Shaping a minibinder against molybdenum cofactor biosynthesis protein B

The starting design is a 67-residue minibinder that lays two helices against molybdenum cofactor biosynthesis protein B from Bacillus cereus.

Target sequence: MSVTEHKKQAPKEVRCKIVTISDTRTEETDKSGQLLHELLKEAGHKVTSYEIVKDDKESIQQAVLAGYHKEDVDVVLTNGGTGITKRDVTIEAVSALLDKEIVGFGELFRMISYLEDIGSSAMLSRAIGGTIGRKVVFSMPGSSGAVRLAMNKLILPELGHITFELHRQ

Starting binder sequence: GEESEAERERRRTLAEMRRARSEMRRLWAELVRAIGEGASRAEAERRFEAALEKFRIYLRALMRLIQ

The predicted pose of the binder on its target:
């Protein structure tokens, strides 16, 4: 594949669904969801779907699958519900949906969170990435600090390349 | 006959993915140990960036292999 063909076929704009997982937030109070919108826009990407769902396995799974089924969504980004309490079920919910897990995403997220944000408490922070068909899902904690770190260090630098590779076939 | 170019490329990509994943995990373990032994912030950040580089190689190779 030529460099010209590669550039023409690489997505300039990745179309994303944001899912905020919270029992209490509204669109107006969803600071981490708002930050996801802004970071995606600044990187040249588009938010084509957004919803807030409760900390409930079935609600989370329905929101992720709705994104997977939308023709105008390439990537689903969830935030919230990733701690270790009884109500924190996002990792289990999303993991059950993945065809392939992106091994190492959660480990790197915990380390950068440790180094740059919350110190030793980072060992309790969970995150997961993986594929469903030709689409990618990333789940991260629901704080603005966590969103900024996951997006800037792990997700945004690779987002265009990931979707290009998945859509090439 | 001989292995096709496509087959060679896929085999190379699989090997690349496996090496990068293994290197990432090793660097992660070394970083965790270094922090436990009192590594400076600068040393920890350098080791993190090394692991992140291998993660990116692994991720790109993995995406090329998923059909």

Every structure here is computed, and every verdict on binding comes from a prediction about the interface, not a measurement. Residues numbered above 67 are the target's, and the rest are the binder's unless stated.

The second helix makes most of the contacts. F48 sits against L108, M111, I112 and L115, while F55, Y58, L59, L62 and M63 gather around I102. E49 forms a salt bridge with K153, and R56 and R60 pair with E158. From the first helix, W28, L31 and I35 cover M111.

What happens with R41I and R60K? Predicted affinity decreases. R41 was hydrogen-bonded to the L115 backbone, which an isoleucine side chain cannot do, and R60 paired with E158. The variant cannot be placed reliably, so its contacts are unknown.

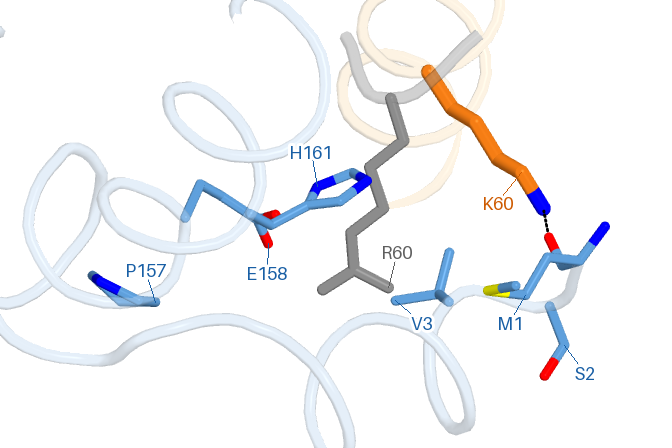
R60K near target P157, E158 and H161, with the old side chain gray, the new one orange and target residues blue. Dashes in these pictures mark polar contacts in a single prediction; only those that persist from model to model count as bonds in the text.

How do E45M and F48Y fare? Predicted affinity increases greatly, and this becomes the working design. Methionine replaces a negative charge beside E116 and packs against I112, L115 and E116. Tyrosine keeps a ring on L108, M111 and I112 and adds a hydrogen bond to the L108 backbone. Both the relieved repulsion and the new bond may contribute.

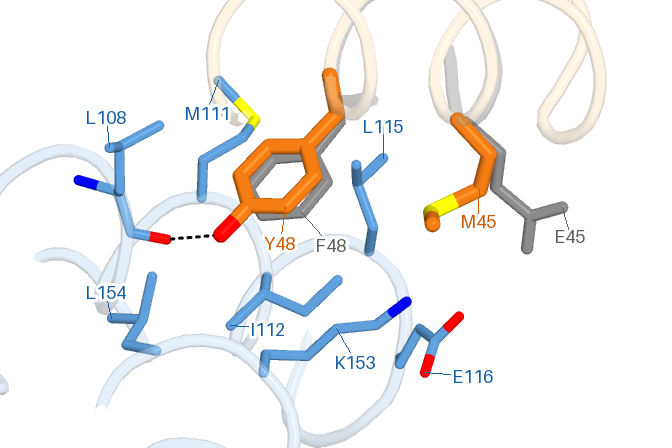
F48Y and E45M beside target L108, M111, I112, L115 and E116.

What about W28F, A44M and R64Y? Predicted affinity holds about level, and the mutations are not kept. The smaller F28 loses L108, M44 touches L115 as alanine did, and Y64 keeps E165 while adding R168. Gains and losses may cancel.

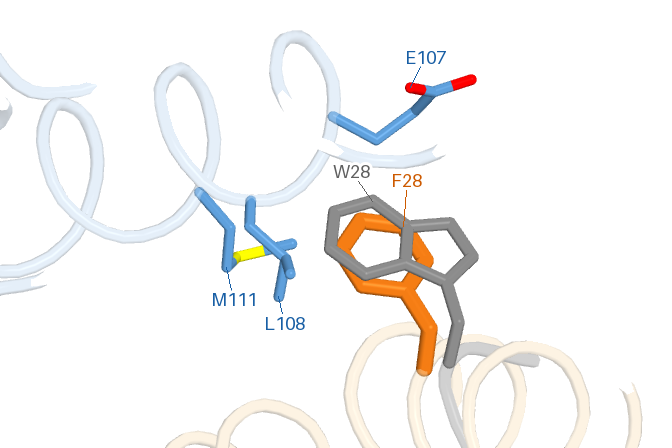
W28F with target E107, L108 and M111.

What do Y58W and Q67Y do? They are expected to hurt badly. W58 rests on I102 but loses tyrosine's hydrogen bond to the V103 backbone. Y67 reaches G133, R134, L166 and R168, where glutamine hardly made contact. These gains at the chain's end may not repay the loss at V103.

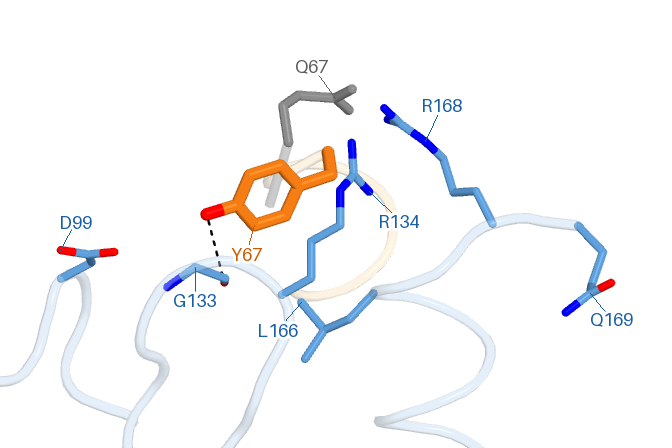
Q67Y among target G133, R134, L166 and R168.

Where do I35V and R56G lead? Predicted affinity decreases. The shorter valine keeps Y114 but misses M111. Glycine gives up arginine's salt bridge to E158 and hydrogen bond to the K153 backbone. Either mutation could be responsible.

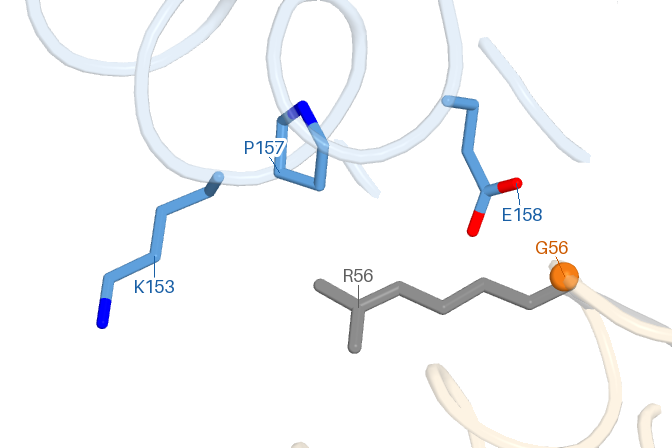
R56G near target K153, P157 and E158.

What if R41H accompanies R60K? The pair is expected to hurt. H41 retains the bond to the L115 backbone and adds one to E116. K60 still pairs with E158 but loses arginine's hydrogen bond to H161. With so much preserved, the contacts offer no clear explanation.

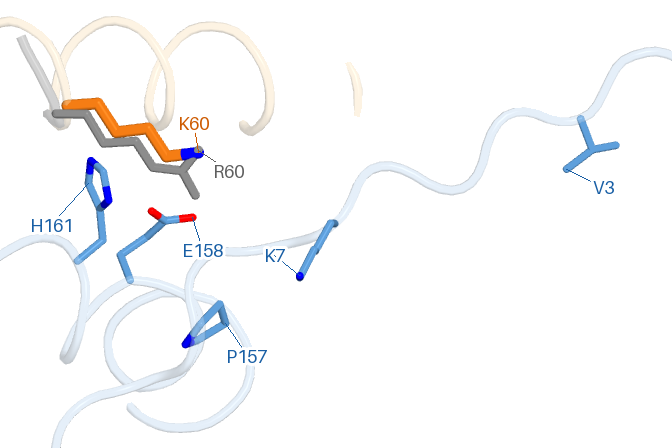
R60K beside target P157, E158 and H161.

How does a variant with R41F, Y48L and R56K fare? Predicted affinity decreases sharply, and no dependable placement emerges. The old side chains bonded to the backbone at L115, L108 and K153, respectively. Phenylalanine and leucine cannot make such bonds, which may be part of the cost.

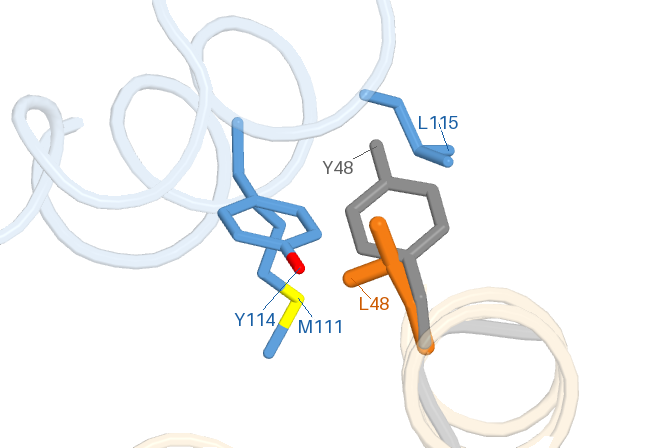
Y48L near target M111, Y114 and L115, with the old binder laid onto the new pose.

What follows from F55Y, R60K and L62V? They are expected to hurt greatly, and the binder's position becomes uncertain. F55 lay against I102, G104, F105 and L108, where an added hydroxyl might be buried without a partner. Disturbing R60's bond to H161 or L62's packing against I102 could also matter.

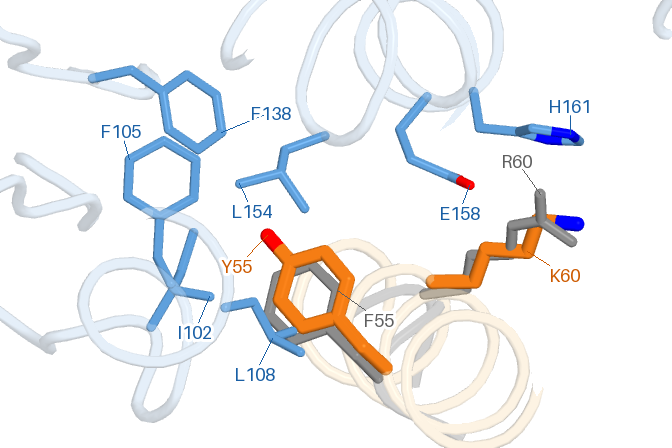
F55Y and R60K with target I102, F105, L108, E158 and H161.

What is the effect of Y48F, R60Y and I66L? There is a large decrease in predicted affinity. F48 stays on the hydrophobic patch but loses the bond to the L108 backbone. Y60 trades the E158 salt bridge for a hydrogen bond, and L66 exchanges L166 for T131. The lost polar interactions are plausible causes.

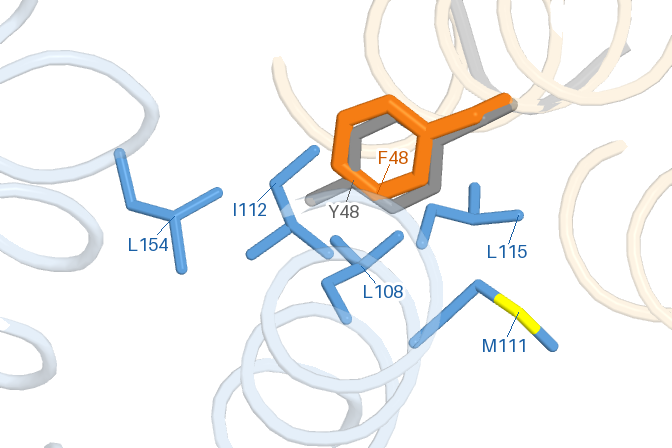
Y48F against target L108, M111, I112 and L115.

How about M24Q, E49D and L52Y? Predicted affinity is essentially unchanged, so the working design stays. Position 24 remains at the fringe, and the shorter D49 loses the K153 salt bridge. Y52 packs against L154 and bonds to its backbone, where leucine only grazed the target, perhaps offsetting that loss.

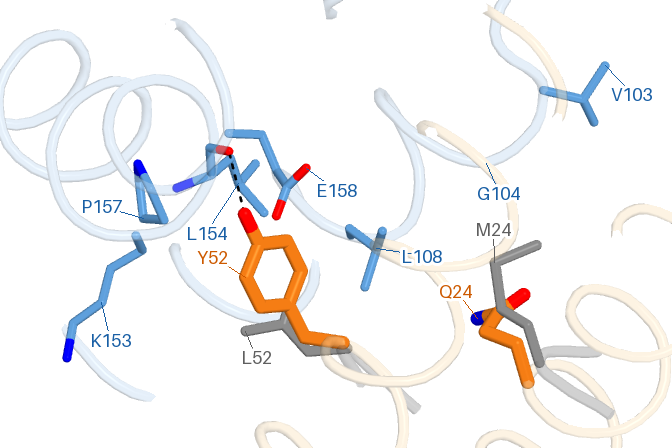
L52Y and M24Q near target V103, G104, L108 and L154.

What happens when Y48F is paired with M63A? Predicted affinity decreases steeply. The bond to the L108 backbone disappears again, and alanine keeps I162 and E165 but loses methionine's reach to I102, T131 and L166. This variant alone cannot separate the two effects.

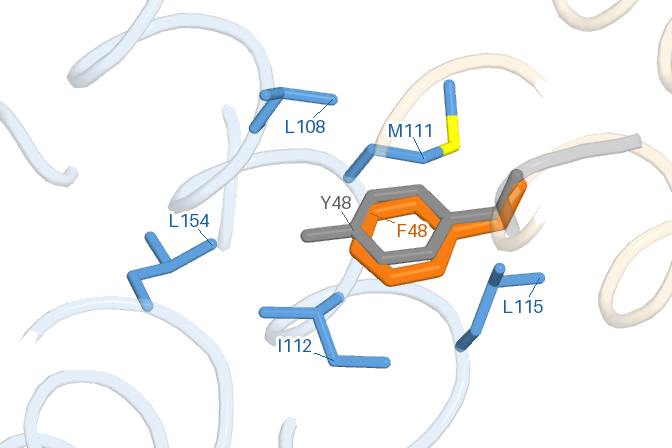
Y48F with target L108, M111, I112 and L154.

And when Y48F is paired with A44F? This is expected to hurt severely too. F44 extends alanine's contact with L115 to M111 and Y114, while F48 keeps its packing without the hydrogen bond. Repeated large losses with Y48F suggest that the hydroxyl matters, although it is never changed alone.

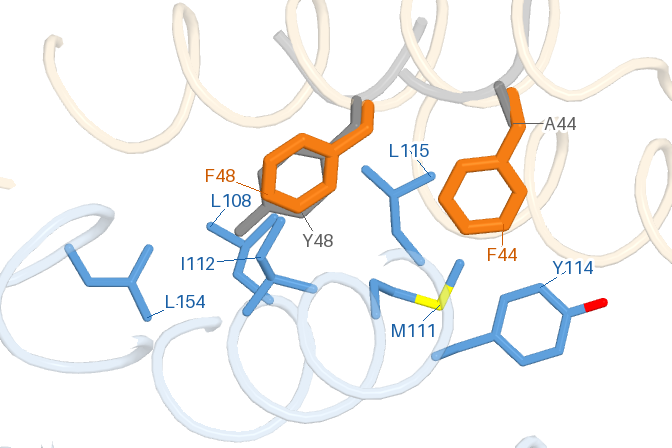
Y48F and A44F beside target L108, M111, Y114 and L115.

What do E16L, F55W and M63A bring? They are expected to help, and all three enter the working design. W55 keeps phenylalanine's contacts, reaches L154 and hydrogen-bonds to the V103 backbone. Position 16 has no lasting contact before or after, and A63 touches less than methionine did. The larger ring with its NH donor is therefore the likeliest contributor, though it is not tested alone.

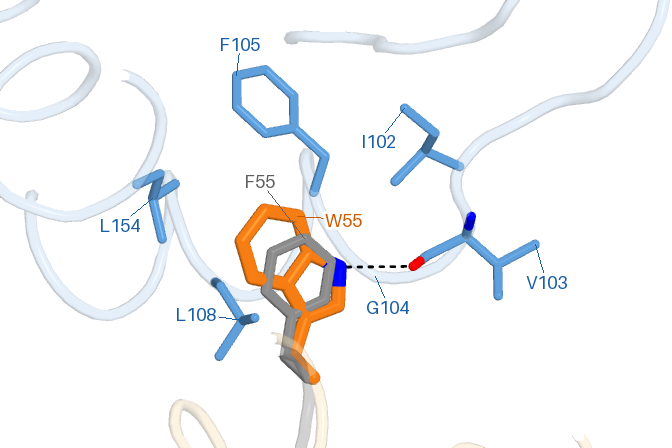
F55W among target I102, V103, F105, L108 and L154.

What comes of M17E, S22A and R56G? Predicted affinity stays about the same, and the variant is set aside. Positions 17 and 22 remain off the interface. Glycine again loses the bonds to K153 and E158, and the contacts do not show why there is no net cost this time.

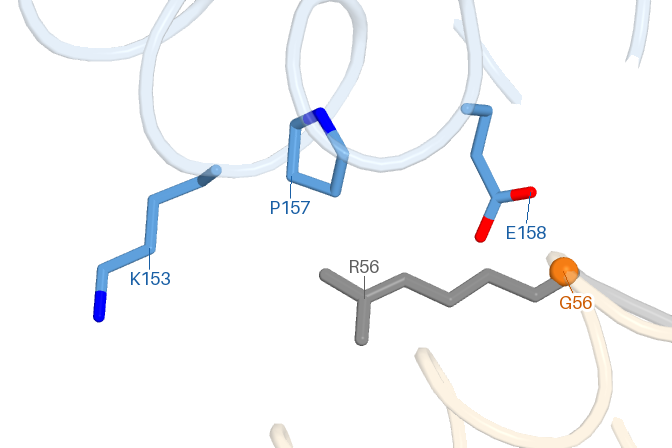
R56G beside target K153, P157 and E158.

How do G1S, W28L and R56G fare together? Predicted affinity increases slightly, making this the working design. Position 1 stays clear of the target, L28 keeps L108 but loses E107 and M111, and G56 sheds arginine's bonds. L52 now settles against L108 and L154, which may compensate, but the source of the gain is unclear.

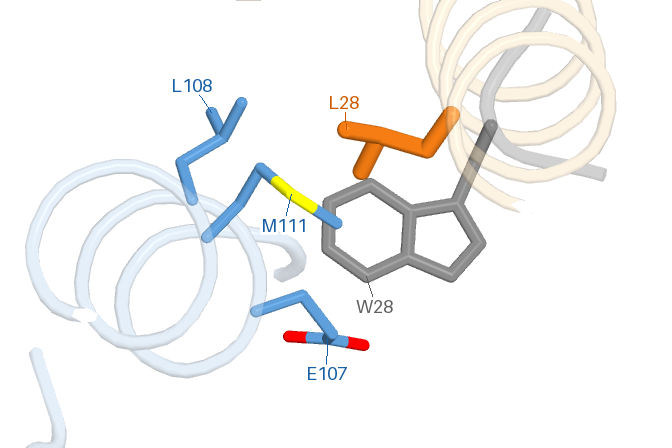
W28L near target E107, L108 and M111.

What about R25W, M45V and G56K? Predicted affinity decreases greatly, leaving no trustworthy pose. R25 and G56 only brushed the target, whereas M45 lay against I112, L115 and E116. Valine is shorter and less suited to a helix, so it may weaken that patch, though the other two, bulkier replacements could also interfere.

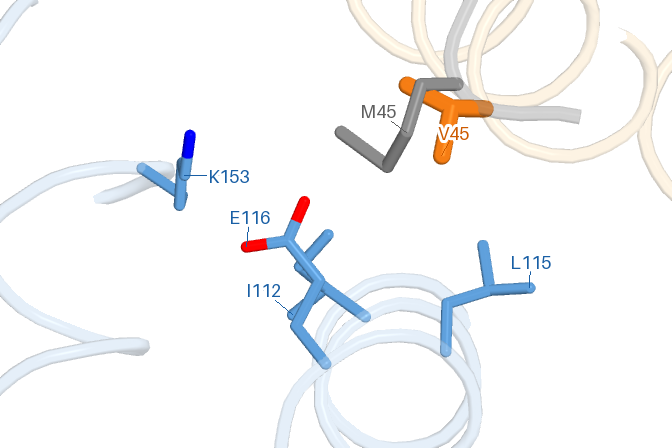
M45V with target I112, L115, E116 and K153.

Where do Y48F, W55L and G56Y lead? They are expected to hurt a great deal, and the new contacts cannot be read with confidence. The mutations remove the groups that bonded to the L108 and V103 backbones, a plausible cause, and put a ring where glycine scarcely met E158.

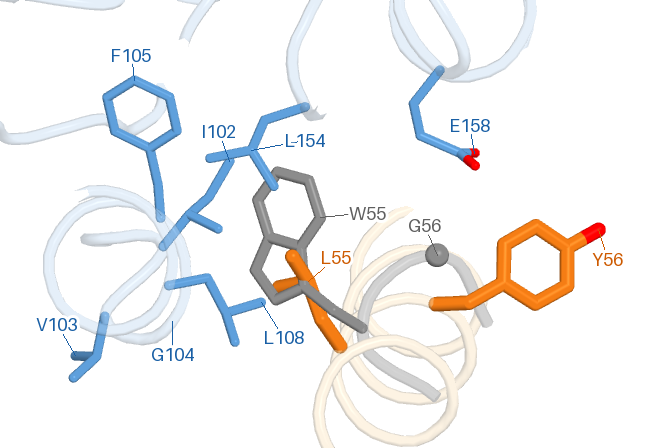
W55L and G56Y near target I102, V103, L108, L154 and E158.

The best design overall carries G1S, E16L, W28L, E45M, F48Y, F55W, R56G and M63A. Its predicted affinity is far above that of the start, and its interface is modelled with confidence.

Final binder sequence: SEESEAERERRRTLALMRRARSEMRRLLAELVRAIGEGASRAEAMRRYEAALEKWGIYLRALARLIQ

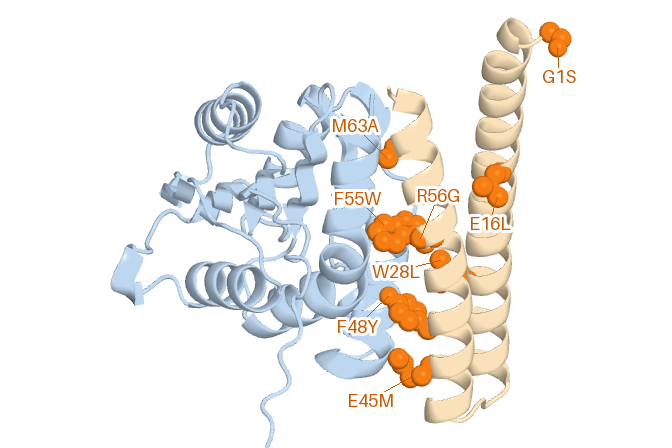
The whole final complex, with the target pale blue, the binder pale orange and side chains that differ from the start as orange spheres.

Against this target, the predictions favor aromatic side chains that cover hydrophobic surface while hydrogen-bonding to the backbone: Y48 at L108, and W55 and Y58 at V103. Around them, they favor a long, uncharged side chain such as methionine at 45, beside I112, L115 and E116. Leucines at 52, 59 and 62 fill out the modelled packing. Arginine is the safer choice at 41 and 60, since every variant replacing either loses predicted affinity, while positions 28, 56 and 63 accept smaller residues in some combinations.

The predictions argue against a negative charge beside E116, removing the hydroxyl at 48, tyrosine or leucine at 55, tryptophan at 58 and valine at 45. Each of these preferences is inferred from mutations made in groups.